A glutamate on a strand of heat shock protein 15, from Pseudomonadota, is the landmark of this site. The starting binder, an antibody Fv, packs tyrosine rings against it and hydrogen bonds to it through both side chains and backbone. Every structure and outcome that follows is a prediction from a structural model, plausible but untested by experiment.

Target sequence: MDEQRLDKWLWCTRFLKTRSLAHDTIKAGRVSVNGVTAKPAKTVSVGDEIVINQPPYQFIVQVLGIAAQRVSAPLARTLYAETAASLEARESLAETLRLGHSHEDRTAGKLSKRDRRAREAMKRDSWRESP

Starting design: VH: EVQLVESGGGLIQPGGSLRLSCVVSGFTLSNYYMSWIRQAPGKGLEWVSVIYLTGNTYYADSVKGRFTISRDSSQNTLYLQMNSLRAEDTAVYYCARISTEFAAWGQGTLVTVSS VL: DIQMTQSPSPLSASVGDRVTITCQASQDIDDNLNWYQQKPGKAPKLLIHDASSLQAGVPSRFSGSGSGTDFTFTISSLQPEDIATYYCQQVDDKIRTFGGGTKVEIK

Backbone model:
Amino acid sequence: MDEQRLDKWLWCTRFLKTRSLAHDTIKAGRVSVNGVTAKPAKTVSVGDEIVINQPPYQFIVQVLGIAAQRVSAPLARTLYAETAASLEARESLAETLRLGHSHEDRTAGKLSKRDRRAREAMKRDSWRESP
Amino acid sequence: EVQLVESGGGLIQPGGSLRLSCVVSGFTLSNYYMSWIRQAPGKGLEWVSVIYLTGNTYYADSVKGRFTISRDSSQNTLYLQMNSLRAEDTAVYYCARISTEFAAWGQGTLVTVSS
Amino acid sequence: DIQMTQSPSPLSASVGDRVTITCQASQDIDDNLNWYQQKPGKAPKLLIHDASSLQAGVPSRFSGSGSGTDFTFTISSLQPEDIATYYCQQVDDKIRTFGGGTKVEIK
Repeated sequence: MDEQRLDKWLWCTRFLKTRSLAHDTIKAGRVSVNGVTAKPAKTVSVGDEIVINQPPYQFIVQVLGIAAQRVSAPLARTLYAETAASLEARESLAETLRLGHSHEDRTAGKLSKRDRRAREAMKRDSWRESP
Repeated sequence: EVQLVESGGGLIQPGGSLRLSCVVSGFTLSNYYMSWIRQAPGKGLEWVSVIYLTGNTYYADSVKGRFTISRDSSQNTLYLQMNSLRAEDTAVYYCARISTEFAAWGQGTLVTVSS
Repeated sequence: DIQMTQSPSPLSASVGDRVTITCQASQDIDDNLNWYQQKPGKAPKLLIHDASSLQAGVPSRFSGSGSGTDFTFTISSLQPEDIATYYCQQVDDKIRTFGGGTKVEIK
């Protein structure tokens, strides 16, 4: 298997829960392949670089393999390699968000204006196209 | 403002080496695919090399094994190390950031390989 | 590598003429094609991306069309400032190859 549709690959590798959601994510401009925003018909092959924006997180991965169908999480992780920088950024953000969830967070549902600006700046740096 | 400024071109003899630099501003270099593209005098544009977000590099067959693209994110600088230069490598060398809907090019630096 | 075949090269036309430049890809690249204008002594300037979408500030006399393997770039009414060399570039693959270029001259 030399190539696979991007929406199927995202589903097979468990980045998205359903193929329909993967297709919609691509249509929304949240996925790029080799630095170009992907279109629904895009296919991928081993060696391609994929950037997946799932706010607030971003994944930067290289395709290592293609599976014919959706696979278990351990097997899915063998099909791609995430960059160390991408992984560290995601883990650091996850820890920051976890620390922001005190036992009082049940009543604080919305981000402050400052927090929203910080998240929007992070989104611009991570998934904005050219200025 | 996005800017790219190449330097390091000059006159060199066949078999020699040069290192080109491209200092960028207005963006973080390692967040983008960066390319070297060259144009021989009176000729068309030729893609030379690209460095990917992961650091993986790709080269045109005509330069493979002789040229090396690299970057220094702390200095926001892209490099092209050119070894075993040949007369056919004579060209203006551009660094470029090319993505969906956007392309920014430097002004180029001339490399002349001549006896 | 995806080969890009561009024609004609060169091209002579009069002011006011409709100019058509074609580009053919060696394989299906969907609409992942850019068109550039390069004036002498200058770096190339992106005019059209995604085969048909004009960059901001590009005059409406420039247009592009096509998908798959066959693409067309058109200047509806040639102006003196349009003297330049025009290049197509596929951006579908890891290696982003250029067409051979079309030098547009005024008769």

Numbering runs sequentially along each chain and follows no antibody scheme. The glutamate is target Glu49, and around it sit VH Tyr33 from CDR-H1 and VH Tyr52, Leu53 and Thr54 from CDR-H2. CDR-H3 and CDR-L3 meet the target loop running from Asn34 to Thr37, while VL forms salt bridges with target Lys39, Lys42 and Asp48. Each trial makes a substitution in the current lead, the best design so far, which at first is the starting design.

Trial 1 is VH Glu101→Ser, in CDR-H3, where the glutamate has no lasting contact with the target. Relative to the current lead, the substitution is predicted to be neutral for binding. The serine makes no lasting contact either. The Fv settles differently, so that VH Tyr33 hydrogen bonds to the backbone of target Gly35 and VH Leu53 rests against target Glu49, but extra contacts need not add up to a better design. The substitution is not kept.

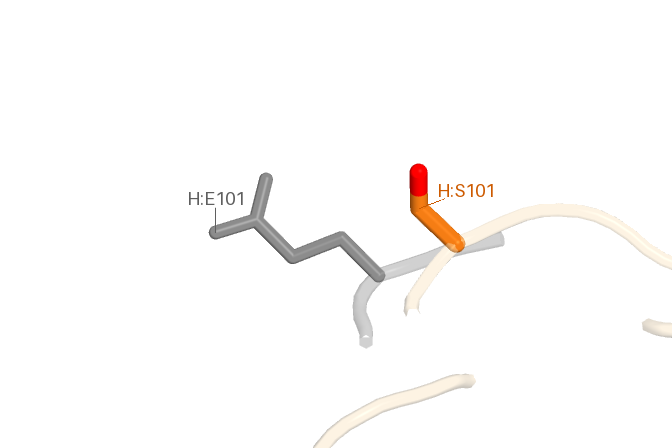
VH Glu101→Ser, with the old side chain in gray and the new one in orange; target residues are blue in close-ups, but none is near enough to appear here. Throughout, dashed lines are the polar contacts of just the one model drawn; some don't hold up in repeat predictions, and the text doesn't count them.

Trial 2, VH Ser99→Asn, changes a CDR-H3 residue that only grazes target Gly35. Predicted binding afterward is about the same. The asparagine brushes target Gly35 and Ser126, and a shift in pose brings VH Asn31 against target Trp127 and VH Leu53 against target Glu49. There seems to be room for the larger polar side chain but no firm partner for its amide. Serine stays.

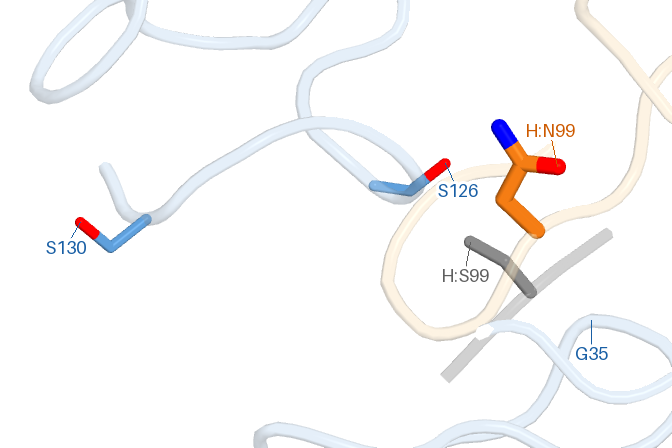
VH Ser99→Asn, shown with target Gly35, Ser126 and Ser130.

Trial 3 is VH Leu53→Tyr, in CDR-H2. The leucine lies against target Ile60, and its backbone hydrogen bonds to target Glu49. My read of the prediction is a probable loss in affinity. The model cannot place this variant reliably, so it offers no new contacts to inspect. Leucine against isoleucine is a natural hydrophobic pairing, and a longer, rigid ring tipped with a hydroxyl may fit that spot poorly. Leucine is retained.

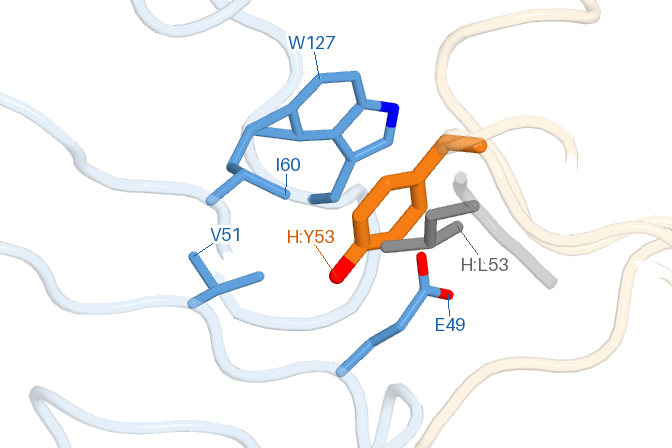
VH Leu53→Tyr, shown with target Glu49, Val51, Ile60 and Trp127.

Trial 4 is VH Thr100→Trp. This CDR-H3 threonine sits against target Thr37 and hydrogen bonds to its backbone. What the substitution produces, in the model, is weaker binding. No trustworthy arrangement of the complex emerges. Tryptophan lacks the hydroxyl and is far bulkier, so it plausibly prevents the close approach that a hydrogen bond to the target's backbone requires. The current lead stands.

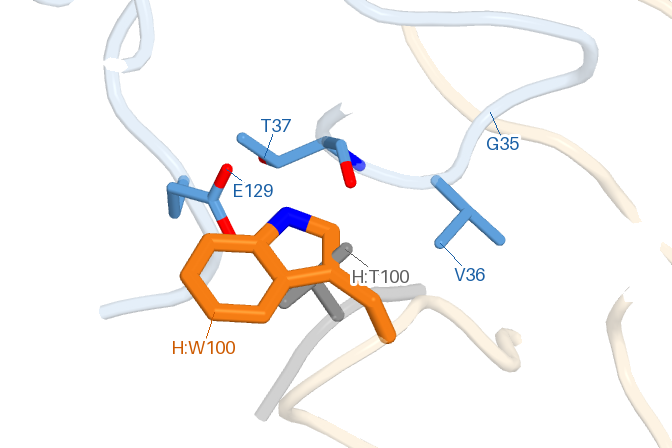
VH Thr100→Trp laid onto the earlier design's pose, with target Gly35, Val36, Thr37 and Glu129.

Trial 5, VH Arg97→Val, replaces a residue at the base of CDR-H3 that has no persistent contact with the target. Applied to this Fv, it is expected to yield a binder about equivalent to the current lead. The pose moves, but valine does not engage the target either, which suggests that the positive charge here matters little to this interface. Arginine stays.

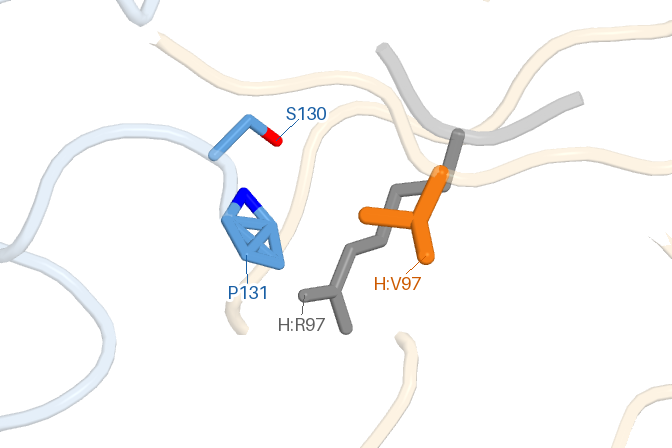
VH Arg97→Val, shown with target Ser130 and Pro131.

Trial 6 is VH Tyr33→Phe, in CDR-H1. The tyrosine lies across target Asn34, Gly35 and Glu49 and hydrogen bonds to that glutamate. Relative to the current lead, the substitution is predicted to be detrimental to binding, and the variant's placement is uncertain. Phenylalanine keeps the ring and removes only the hydroxyl, so the simplest inference is that the hydrogen bond to target Glu49 matters and that aromatic packing alone cannot stand in for it. Tyrosine is retained.

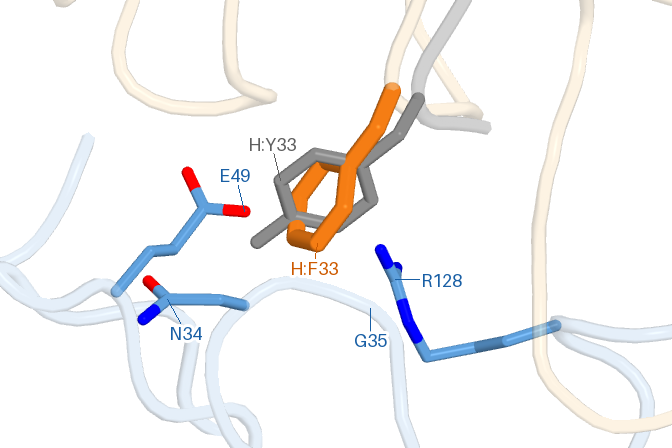
VH Tyr33→Phe, shown with target Asn34, Gly35, Glu49 and Arg128.

Trial 7 is VL Arg96→Leu, in CDR-L3, where the arginine hydrogen bonds to the backbone of target Asn34. Modelled binding after the substitution is weaker, with no dependable pose from which to read contacts. A backbone carbonyl needs a hydrogen bond donor, which arginine supplies at the end of a long, flexible arm. Leucine's side chain is shorter and cannot donate, and that probably accounts for the loss. It is not carried forward.

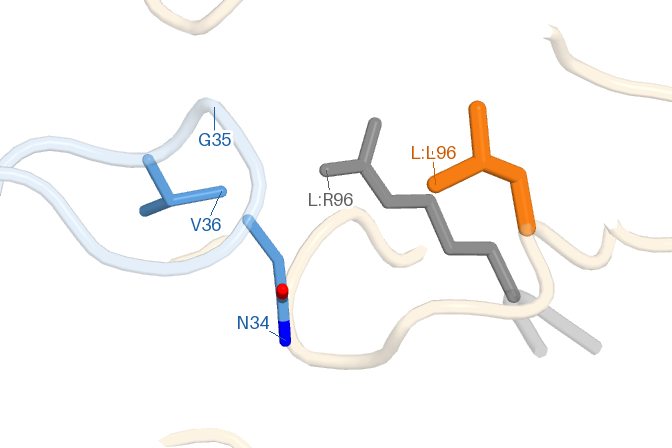
VL Arg96→Leu, shown with target Asn34, Gly35 and Val36.

Trial 8 is VH Thr54→Ser, in CDR-H2. The threonine hydrogen bonds to target Glu49 through both backbone and side chain, and presses against target Glu49 and Thr83. I read the prediction as a probable large gain in affinity. Serine keeps the hydrogen bonds and gives up the packing, while the pose shifts and VH Leu53 comes to rest on target Glu49. The two residues differ by a methyl group, and removing it may let the loop sit more comfortably around the carboxylate without sacrificing the hydroxyl. This variant becomes the current lead.

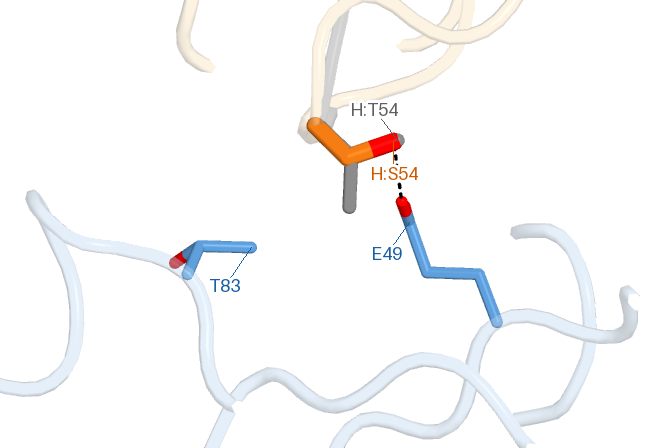
VH Thr54→Ser, shown with target Glu49 and Thr83.

Trial 9 returns to VH Glu101→Ser, now with VH Ser54 in place. The glutamate still has no stable partner on the target. The substitution produces essentially unaltered binding in the model. The pose shifts, and the serine finds no partner either. The same result in two backgrounds suggests that this side chain contributes little, and the current lead is unchanged.

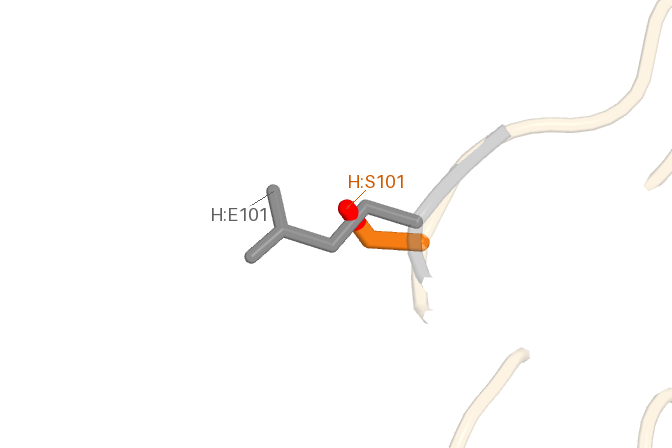
VH Glu101→Ser, with no target residue near enough to be drawn.

Trial 10 is VH Tyr33→Asn, replacing the ring that covers target Asn34, Gly35 and Glu49 and the hydroxyl that bonds to Glu49. It is predicted to yield a far looser binder, and the model does not settle on a pose. Asparagine can donate a hydrogen bond, but it is probably too short to reach the glutamate from here, and it has no broad face for packing. Polarity alone seems insufficient, and tyrosine stays.

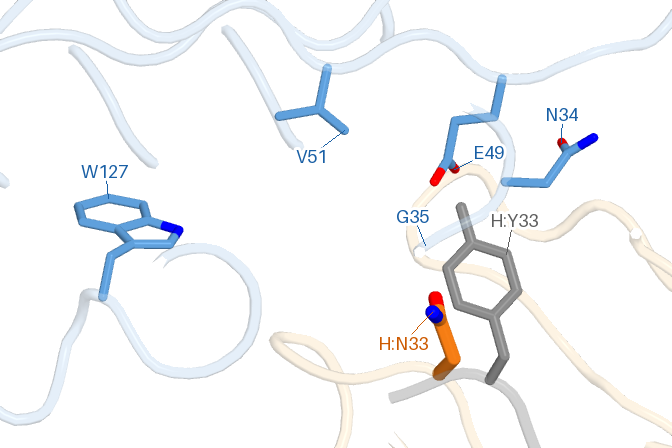
VH Tyr33→Asn, shown with target Asn34, Gly35, Glu49, Val51 and Trp127.

Trial 11 is VL Asp92→Tyr, in CDR-L3. The aspartate holds target Lys42 with a salt bridge and a hydrogen bond from its own backbone. Relative to the current lead, the substitution is expected to be strongly detrimental to binding. In a shifted pose, tyrosine keeps the backbone bond, leans on target Lys42 and hydrogen bonds to target Thr43, but the salt bridge is gone. The new contacts apparently cannot make up for the lost charge pairing. Aspartate is retained.

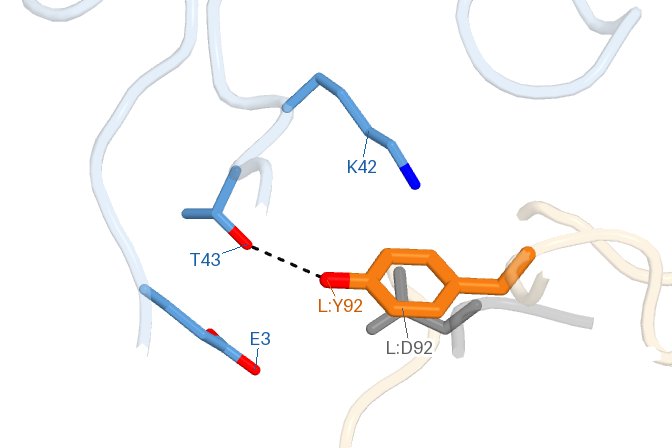
VL Asp92→Tyr, shown with target Glu3, Lys42 and Thr43.

Trial 12 is VH Leu53→Lys. In the current lead, the leucine rests against target Glu49 and Ile60, with its backbone hydrogen bonded to Glu49. Predicted binding after the substitution is much weaker, and the variant cannot be positioned with confidence. A lysine near a glutamate looks attractive on paper, but this side chain also faces an isoleucine, where burying a charge would be costly. Together with the tyrosine result, this suggests a preference for a moderately sized, nonpolar residue. Leucine stays.

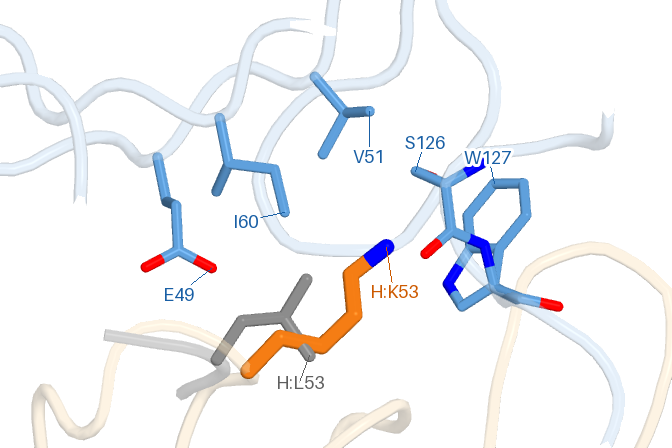
VH Leu53→Lys laid onto the earlier design's pose, with target Glu49, Val51, Ile60, Ser126 and Trp127.

Trial 13 is VL Asp30→Ser, in CDR-L1, where the aspartate makes only glancing contact with target Lys39. What it produces is tighter predicted binding. The serine has no sustained contact with the target, so the contacts do not explain the gain. One possibility is that it relieves crowding of negative charge near VL Asp31 and Asp50, which already pair with that lysine. The substitution joins VH Ser54 in the current lead.

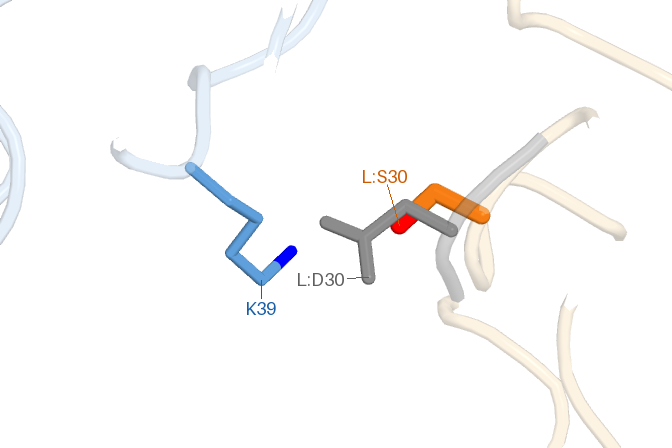
VL Asp30→Ser, shown with target Lys39.

Trial 14 is VL Asp31→Thr, at the neighboring CDR-L1 position, whose aspartate forms a salt bridge with target Lys39. Applied to the current lead, it is computed to yield a tighter binder. Threonine hydrogen bonds to the same lysine. Since VL Asp50 already offers a countercharge, a neutral hydroxyl may serve the lysine at a lower cost in shed water than another carboxylate would. The substitution is carried forward.

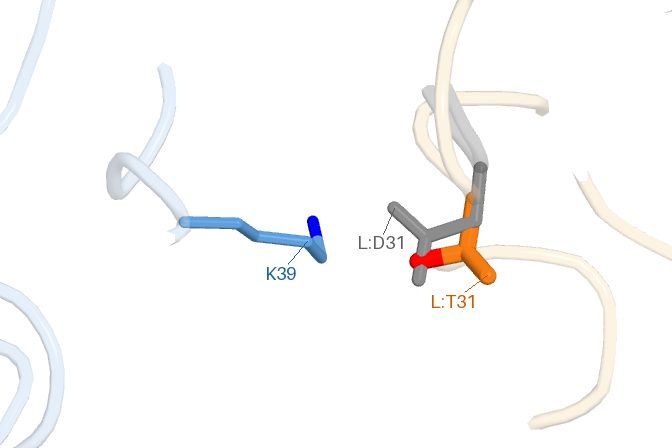
VL Asp31→Thr, shown with target Lys39.

Trial 15 is VH Tyr33→Arg. The tyrosine still lies over target Asn34, Gly35 and Glu49 and hydrogen bonds to the glutamate. My read of the model is a probable large loss in affinity, with no reliable picture of the new contacts. Arginine could in principle pair with target Glu49, but its flexible chain may reproduce neither the ring's packing nor the placement of the hydroxyl. That reading also fits phenylalanine and asparagine, each of which offers only part of what tyrosine does. The substitution is dropped.

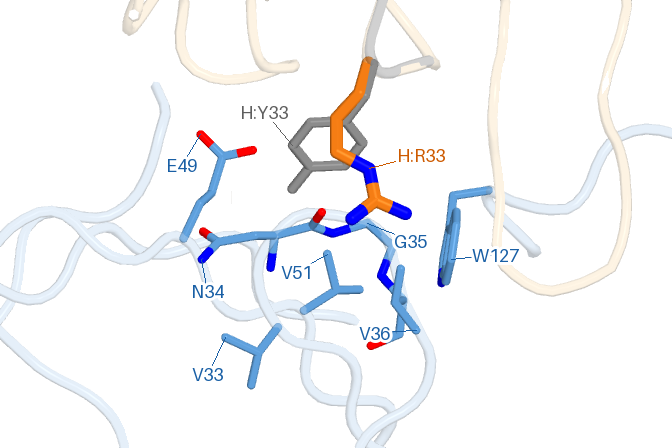
VH Tyr33→Arg laid onto the earlier design's pose, with target Val33, Asn34, Gly35, Val36, Glu49, Val51 and Trp127.

The best design overall is VH Thr54→Ser/VL Asp30→Ser/VL Asp31→Thr. It is predicted to bind far better than the starting design, and its interface is modelled with confidence.

Final design: VH: EVQLVESGGGLIQPGGSLRLSCVVSGFTLSNYYMSWIRQAPGKGLEWVSVIYLSGNTYYADSVKGRFTISRDSSQNTLYLQMNSLRAEDTAVYYCARISTEFAAWGQGTLVTVSS VL: DIQMTQSPSPLSASVGDRVTITCQASQDISTNLNWYQQKPGKAPKLLIHDASSLQAGVPSRFSGSGSGTDFTFTISSLQPEDIATYYCQQVDDKIRTFGGGTKVEIK

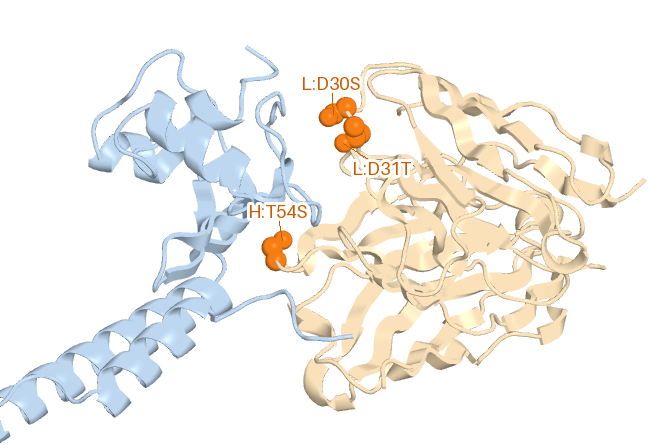
The whole final complex, with the target in pale blue, the binder in pale orange and the side chains that differ from the start as orange spheres.

The predictions favor a binder that fits closely around target Glu49 with neutral hydrogen bond donors. That means tyrosine at VH 33, for both ring and hydroxyl, leucine at VH 53 against target Ile60, and serine in preference to threonine at VH 54. Along the adjacent target loop, they favor side chains that bond to the backbone: the small VH Thr100 at target Thr37 and the long VL Arg96 at target Asn34.

Other positions support the final interface, though no trial tests them. VH Tyr52 lies against target Asn34 and Glu49, VH Phe102 against target Pro131, and VL Val91 against target Val36. Hydrogen bonds join VH Asn56 to target Gln62, VH Tyr58 to the backbone of target Gly47, and VL Asn32 to target Lys39. VL Asp50 forms a salt bridge with that lysine, as VL Lys94 does with target Asp48.

The target's lysines call for different treatment. At target Lys42 the predictions favor keeping the salt bridge from VL Asp92, whereas near target Lys39, which already has an acidic partner, they favor small, neutral hydroxyl residues at VL 30 and 31. The substitutions tried at VH 97, 99 and 101 make little predicted difference. What the predictions disfavor is a large aromatic at VH 53 or 100, a positive charge at VH 33 or 53, surplus acid in CDR-L1, and the loss of the polar groups on VH Tyr33, VL Asp92 or VL Arg96.